Designing a minibinder against UPF0102 protein GXZ75_09325

Our target is the UPF0102 protein GXZ75_09325, from Clostridia.

Target sequence: MTFTRLATGKKGEDEAVKELLRRGYHIITRNYRCRFGEIDIIGEKNHQLVFIEVKTRTTLAFGLPQENVNYRKQTKIRRVAQMYLVETRQFHRDISFCVVAVQLNREGKIINIEVIEEAF

The site spans helices, loops and a strand. It offers positive charge at Arg35, Arg78, Arg79 and Arg89, a polar amide at Gln82, and nonpolar surface at Tyr71, Leu85, Phe91 and Ile95.

We start from a helical minibinder of 94 residues: DLIRDMESIMEEVKRALRSNSSRKTIRQVIDKAIAILFYVLRVEDPSPEEKKEFKRLERELYRLLRELIEKAKDQGIGEEYKEVMEELEEEIEQ

Predicted complex (target, then binder):
């Protein structure tokens, strides 16, 4: 299941990029890492830097609550964003945080993509 | 120019302190202020003149930032910055 999970995660991220592009985002970089953690996608829309986490899930039952980025992860992503501003010297840029939820069926087919802007 | 950037961000903090800014705006200002403070604290081999100006500006900006975070508690903002603000304080006092 590890290789299946890796392939599913990459497919989820690739589909997230396609959806973001369709919504008018510009993709700056993917898989940005620093000592505080990592972020899946850094993009730009309306002159705002957007830090984007992709969550890929498989639902076996209907009606399950959507997963949110927990508080600890949110704090880590905010620290990563702060470091990105440091490294790129973009201290005047407004930033926001976005979650892209990718839902797969058992066959790994994407059945839904939800973009949650200003998620936290 | 880093000094100009610090002064610009300080003006954003002052503006947020004296107005009714949204939670989103307050968080953006806090995040930018934190970022530039860490950058300035880690500048390697500043000239004596730069070091003097950086020290003055970083202490002033940190003070303003603490004030903004304290005001922002009324809007439910602050807990997410506790650890990073402690880290900043330690570096500034060195």

Every structure here is computed, and every effect on binding is judged from those models rather than measured. Each round mutates the best binder so far, which we call the parent.

1. Binder Asp31 forms a salt bridge with target Arg78, hydrogen-bonds to Gln82 and touches Ile95. With lysine in place of Asp31, does predicted binding drop? Yes, it drops, and we keep the parent. Lysine still touches Ile95, but it loses both polar contacts and brings a positive charge beside Arg78, which probably repels it.

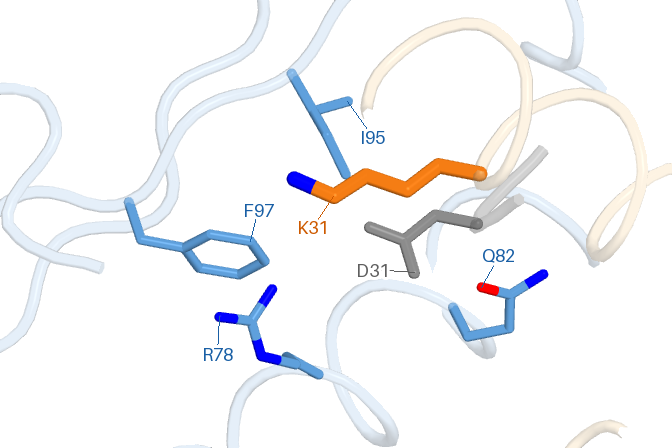
Lysine in place of Asp31 near target Arg78, Gln82 and Ile95, with the old side chain gray, the new one orange and target residues blue. Here and below, any dashes link polar atoms that lie close in one sampled model; the description keeps to bonds found in a majority of the models.

2. Binder Ile36 rests against target Phe91. Does leucine in place of Ile36 make the modelled association less stable? No, stability is about the same, and the parent stays. Leucine meets the same ring, so the two similarly sized hydrophobic side chains seem interchangeable here.

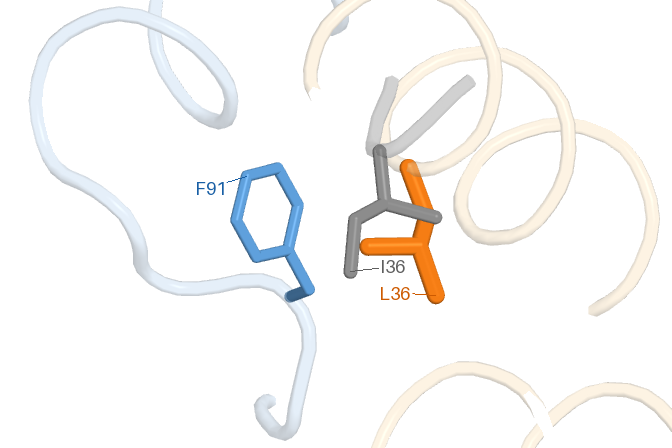
Leucine in place of Ile36, beside target Phe91.

3. Binder Arg27 lies close to target Arg78. Should we expect leucine in place of Arg27 to leave binding intact, or change it? The prediction is a change for the better, and this becomes the parent. Leucine lies against Arg78, probably relieving repulsion between like charges while offering a nonpolar surface to the arginine's carbon chain.

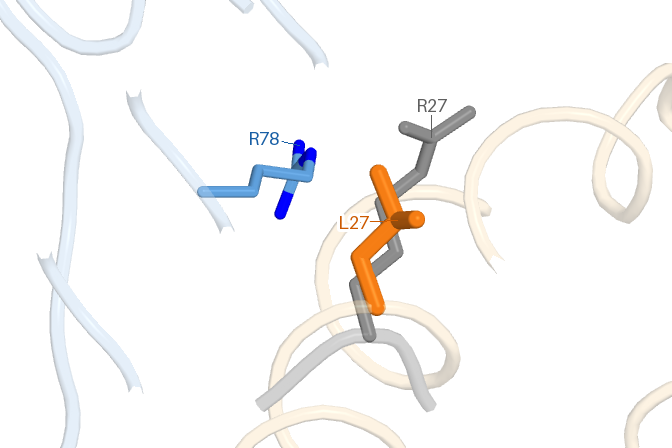
Leucine in place of Arg27, beside target Arg78.

4. Binder Leu2 and Ile36 both contact target Phe91, while Glu79 grazes target Tyr71. Consider tryptophan in place of Leu2, valine in place of Ile36 and tyrosine in place of Glu79: does predicted binding drop? Yes, and the variant is set aside. Tryptophan reaches target Val86, Arg89 and Phe91, but valine only brushes the surface and tyrosine finds no steady partner. Binder Lys32 also loses its salt bridge to target Asp94. The bulky tryptophan may displace its neighbours, though no mutation is tested alone.

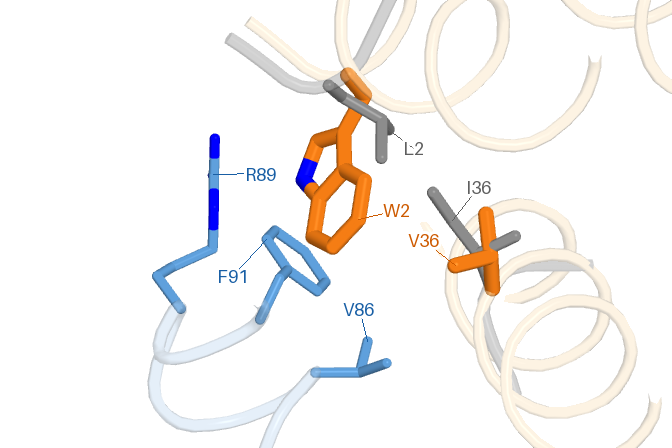
Tryptophan in place of Leu2 and valine in place of Ile36 near target Val86, Arg89 and Phe91, with the old binder laid onto the new pose.

5. Binder Leu27 leans on target Arg78, and Lys32 pairs with target Asp94. Do methionine in place of Leu27 and proline in place of Lys32 make the association less stable? Yes, it is less stable in the model, and neither is kept. The binder shifts, leaving methionine skimming target Tyr71 and proline against Gln82. Proline lacks a backbone amide hydrogen and plausibly distorts the second helix, although methionine may share the blame.

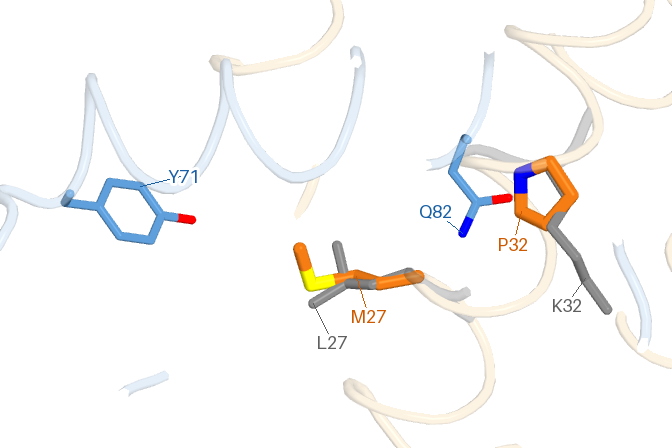
Proline in place of Lys32 and methionine in place of Leu27 near target Tyr71 and Gln82, with the old binder laid onto the new pose.

6. Binder Leu2 touches target Phe91, Lys24 touches target Glu118, and Glu80 hydrogen-bonds to target Tyr71 while resting on Thr75. Should tyrosine in place of Leu2, glutamate in place of Lys24 and lysine in place of Glu80 leave binding intact, or change it? Predicted binding becomes far worse, so the parent stands. The binder cannot be placed reliably, leaving no new contacts to read. The two charge reversals are suspects, since they could set an acid near Glu118 and a base near the target's arginines.

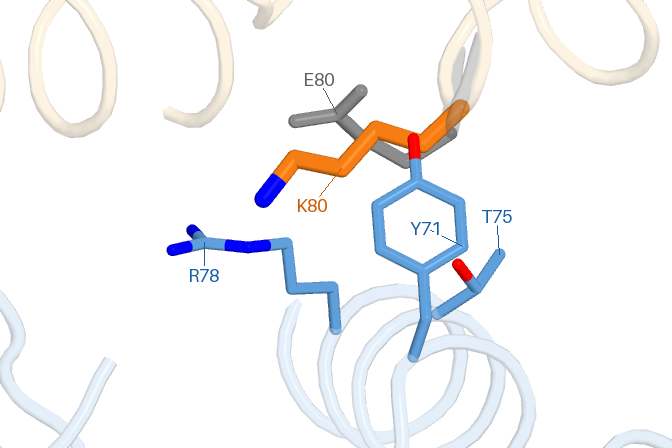
Lysine in place of Glu80 near target Tyr71, Thr75 and Arg78, with the variant laid onto the parent's pose.

7. Binder Ile36 contacts target Phe91, while Tyr81, on the fourth helix, only brushes target Arg78 and Gln82. Judge valine in place of Ile36 with phenylalanine in place of Tyr81: does predicted binding drop? No, it climbs, and both are carried forward. Valine keeps the Phe91 contact, and phenylalanine settles against Arg78. Shedding the hydroxyl may let the ring sit closer, but we cannot divide the credit.

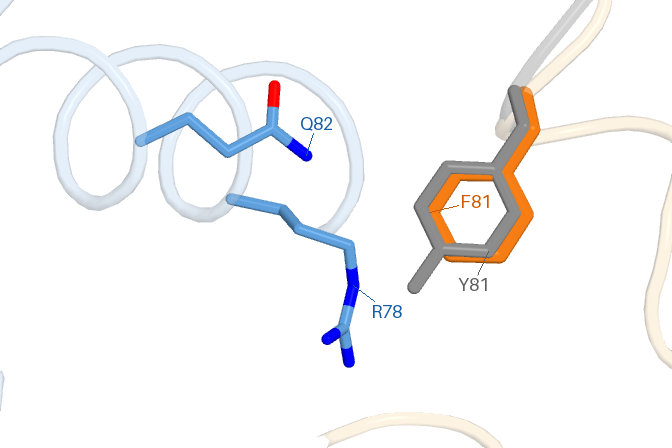
Phenylalanine in place of Tyr81, near target Arg78 and Gln82.

8. Binder Lys24 forms a salt bridge with target Glu118, and Glu80 hydrogen-bonds to target Tyr71. Do asparagine in place of Lys24 and asparagine in place of Glu80 make the modelled association less stable? Yes, they do, and we stay with the parent. The pose moves, Asn24 has no lasting contact, and Asn80 scarcely reaches target Arg79. Releasing two attachment points at once may let the binder slide.

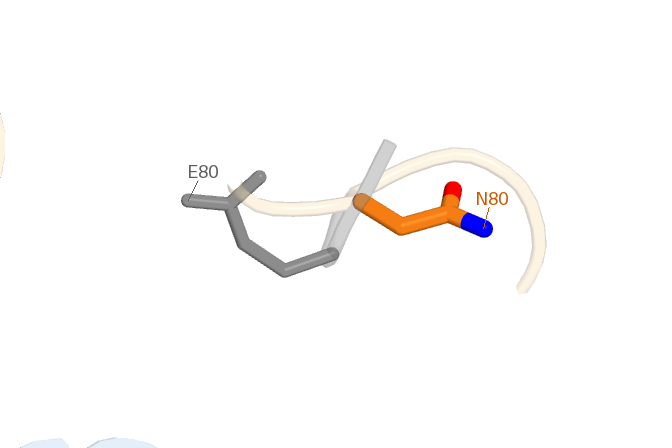
Asparagine in place of Glu80, with the old binder laid onto the new pose.

9. Binder Arg42 sits near target Arg35, while Glu79 grazes target Tyr71 and Glu80 hydrogen-bonds to it. Should we expect glutamine in place of Arg42, valine in place of Glu79 and histidine in place of Glu80 to change binding? Yes, for the worse in the prediction, and none is kept. In a shifted pose, glutamine hardly meets Arg35, valine rests on Tyr71, and histidine makes only glancing contacts. Losing the Glu80 hydrogen bonds may outweigh any relief of repulsion.

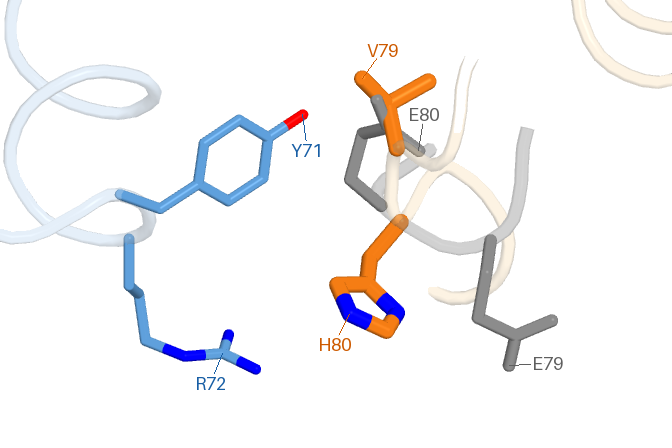
Histidine in place of Glu80 and valine in place of Glu79 near target Tyr71 and Arg72, with the old binder laid onto the new pose.

10. Binder Val84 lies against target Arg79. With glutamine in place of Val84, does predicted binding drop? No, it holds steady, and the parent is unchanged. Glutamine keeps that contact and adds a hydrogen bond to target Gln82. Binder Leu2 and Lys32 meanwhile lose touch with target Phe91, so gains and losses may cancel.

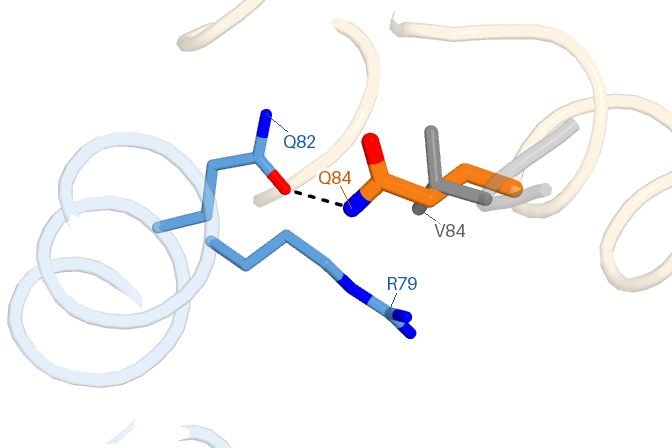
Glutamine in place of Val84, near target Arg79 and Gln82.

11. Binder Lys24 and Asp31 form salt bridges with target Glu118 and Arg78 respectively, while Gln28 touches target Asp94 and hydrogen-bonds to the Ile95 backbone. Do asparagine in place of Lys24, asparagine in place of Gln28 and threonine in place of Asp31 make the association less stable? No, it is predicted to be more stable, and all three enter the parent. Asn24 bonds to the backbone of target Glu118 and touches Phe120. Asn28 keeps the Ile95 backbone bond and adds one to Arg78, while Thr31 fits against target Gln82 and Ile95. Together, these compact side chains seem to fit well enough to repay the lost salt bridges.

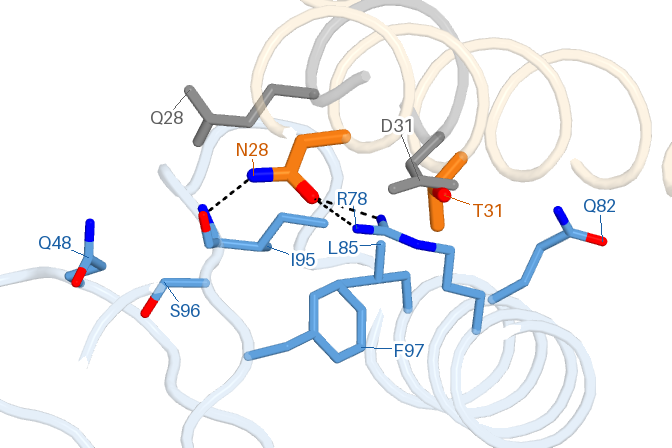
Threonine in place of Asp31 and asparagine in place of Gln28, near target Arg78, Gln82, Ile95 and Phe97.

12. Binder Leu27 touches target Arg78, Ala35 nestles against target Leu85 and Phe91, and Gly76, in a loop, has no regular partner. Should threonine in place of Leu27, leucine in place of Ala35 and leucine in place of Gly76 leave binding intact, or change it? Computed binding is far worse, and all are discarded. No trustworthy pose emerges, so contacts cannot explain the result. Leucine may be too large for the alanine's space, or the loop may need glycine's flexibility.

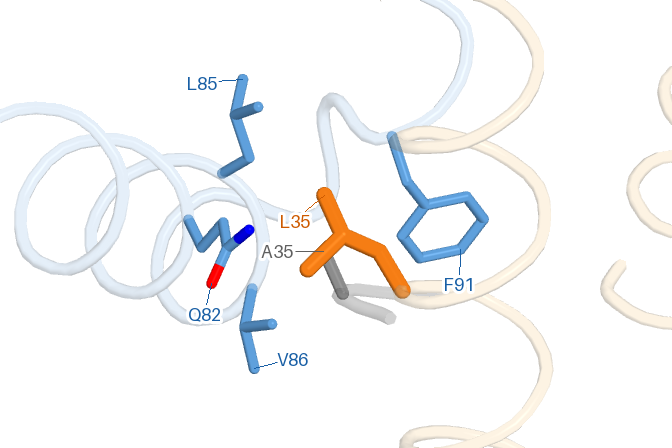
Leucine in place of Ala35, near target Gln82, Leu85, Val86 and Phe91.

13. Binder Ile34 contacts target Gln82. Judge valine in place of Ile34: does predicted binding drop? No, it holds steady, and we retain the parent. Valine reaches Gln82 too, suggesting that isoleucine's extra carbon adds little.

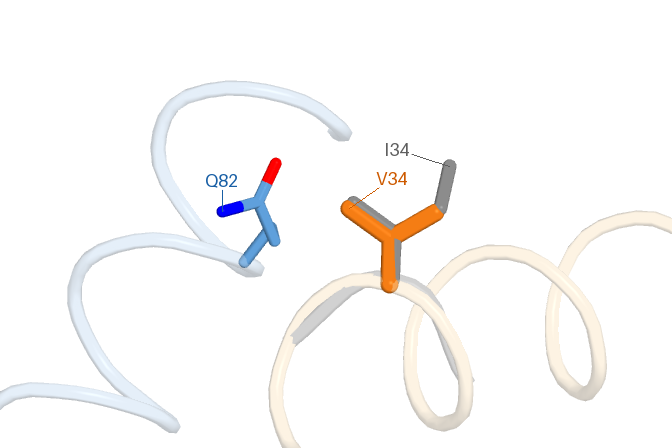
Valine in place of Ile34, beside target Gln82.

14. Return to binder Ala35, against target Leu85 and Phe91. Does serine in place of Ala35 make the modelled association less stable? No, stability is much the same, and alanine stays. Serine keeps the Leu85 contact and hydrogen-bonds to the backbone of target Gln82. It is apparently small enough to fit, though the bond may only repay the cost of taking its hydroxyl out of water.

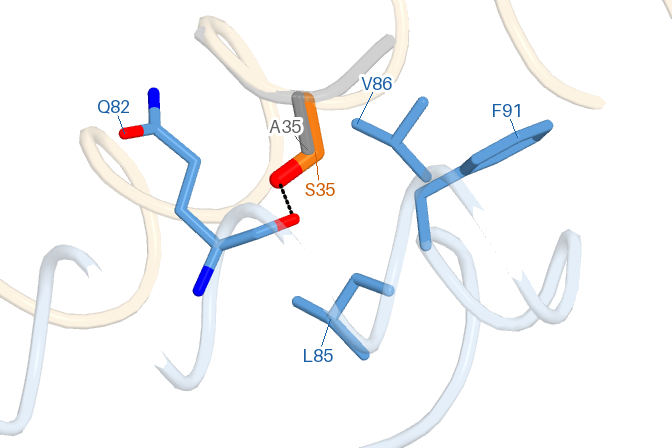
Serine in place of Ala35, near target Gln82, Leu85, Val86 and Phe91.

15. Binder Arg23 skims target Tyr71, Val36 rests on target Phe91, and Gly76 makes no steady contact. Should we expect tyrosine in place of Arg23, glutamate in place of Val36 and alanine in place of Gly76 to leave binding intact? No, the prediction worsens, and the parent remains. Tyr23 still only skims Tyr71, which Ala76 now contacts. Glutamate lies on Phe91, and binder Ile9 loses that ring. A charge against this nonpolar surface is a likely cost, though it is not tested alone.

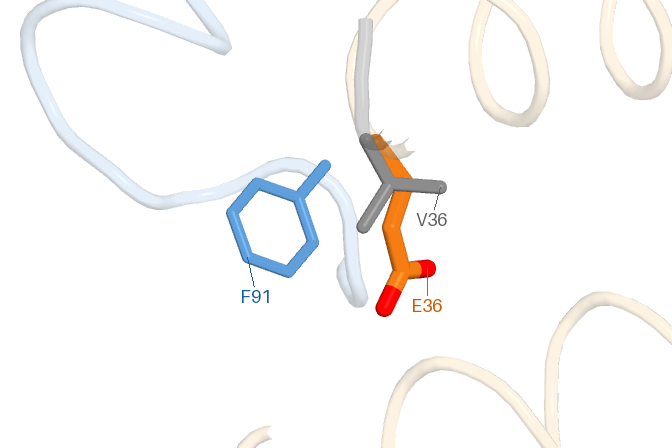
Glutamate in place of Val36, beside target Phe91.

16. Binder Asn24 bonds to the backbone of target Glu118 and touches Phe120. With threonine in place of Asn24, does predicted binding drop? No, it stays level, and asparagine is retained. Threonine loses the bond and only grazes Phe120, while binder Val84 and Glu87 gain contacts with target Arg79. Either the bond matters little or those gains offset it.

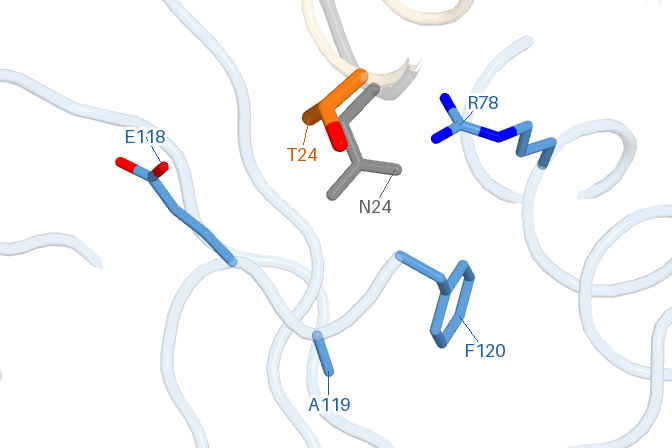
Threonine in place of Asn24, near target Glu118, Ala119 and Phe120.

17. Binder Asn28 hydrogen-bonds to target Arg78 and the Ile95 backbone, and Val36 touches target Phe91. Do valine in place of Asn28 and histidine in place of Val36 make the association less stable? Yes, computed stability falls, and neither is kept. Val28 contacts target Ile95 and Phe97 but cannot make the side-chain hydrogen bonds, while histidine stays on Phe91. Both the missing bonds and a more polar neighbour for Phe91 could contribute.

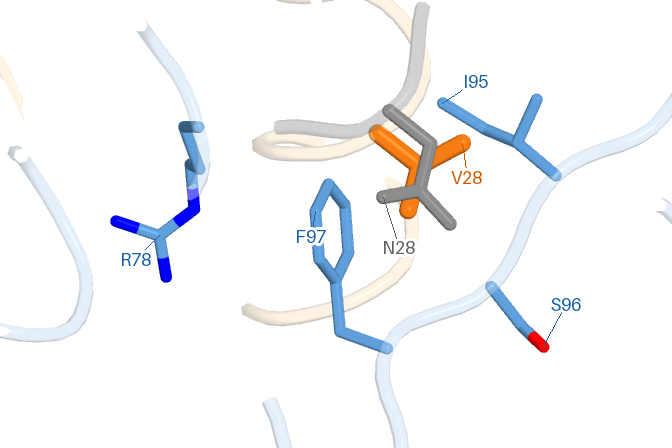
Valine in place of Asn28, near target Arg78, Ile95 and Phe97.

18. Binder Lys32 hydrogen-bonds to the backbone of target Arg93 and touches Ile95. Should we expect arginine in place of Lys32 to leave binding intact, or change it? It changes predicted binding for the better, and is kept. Arginine bonds to the backbones of target Phe91, His92 and Arg93 while lying against Arg93 and Ile95. Its guanidinium group spreads out several hydrogen-bond donors, which probably suits this loop's carbonyls better than lysine's single amino group.

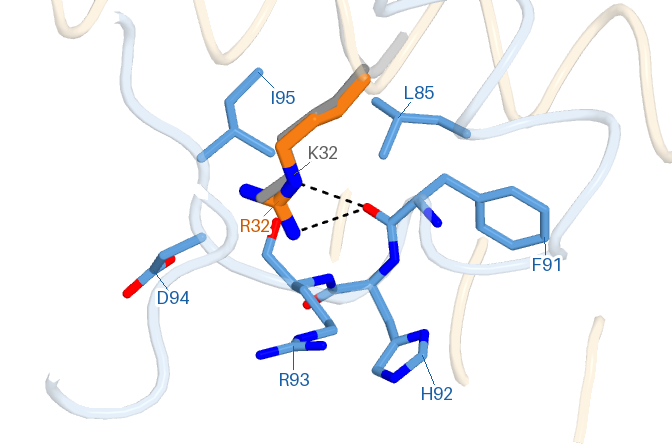
Arginine in place of Lys32, near target Phe91, His92, Arg93 and Ile95.

The design from round 18 is the best overall, and its predicted binding is far better than that of the starting binder. It carries the mutations from rounds 3, 7, 11 and 18, giving Asn24, Leu27, Asn28, Thr31, Arg32, Val36 and Phe81.

Final sequence: DLIRDMESIMEEVKRALRSNSSRNTILNVITRAIAVLFYVLRVEDPSPEEKKEFKRLERELYRLLRELIEKAKDQGIGEEFKEVMEELEEEIEQ

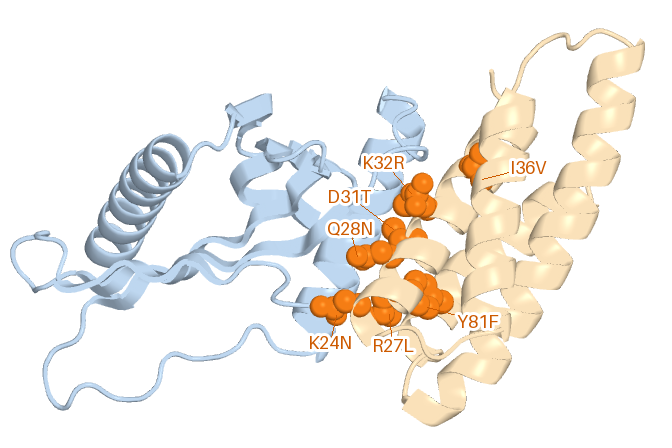
The whole final complex, with the target pale blue, the binder pale orange and the side chains that differ from the start as orange spheres.

So what does this target want? The predictions favor a second helix that carries most of the interface. The clearest lessons come from single mutations: leucine at binder position 27 beside target Arg78, and arginine at 32 to engage the backbone from target Phe91 to Arg93. Compact, neutral polar residues at binder positions 24, 28 and 31 are favored as a set, with some latitude at 24. Further along, the models suit a small residue at 35 and a modest hydrophobic one at 36, which joins binder Leu2, Ile9 and Tyr39 around target Phe91.

On the fourth helix, the favored design keeps Glu80 bonded to target Tyr71, sets Phe81 against target Arg78, and pairs Glu87 with target Arg35 and Arg79. Binder positions 34 and 84 tolerate the alternatives tried.

The predictions argue against positive charge at binder positions 27 and 31. Less certainly, because these mutations come in groups, they disfavor proline at 32, bulk at 2 or 35, a polar or charged residue at 36, and giving up the hydrogen bonds at 28 or 80.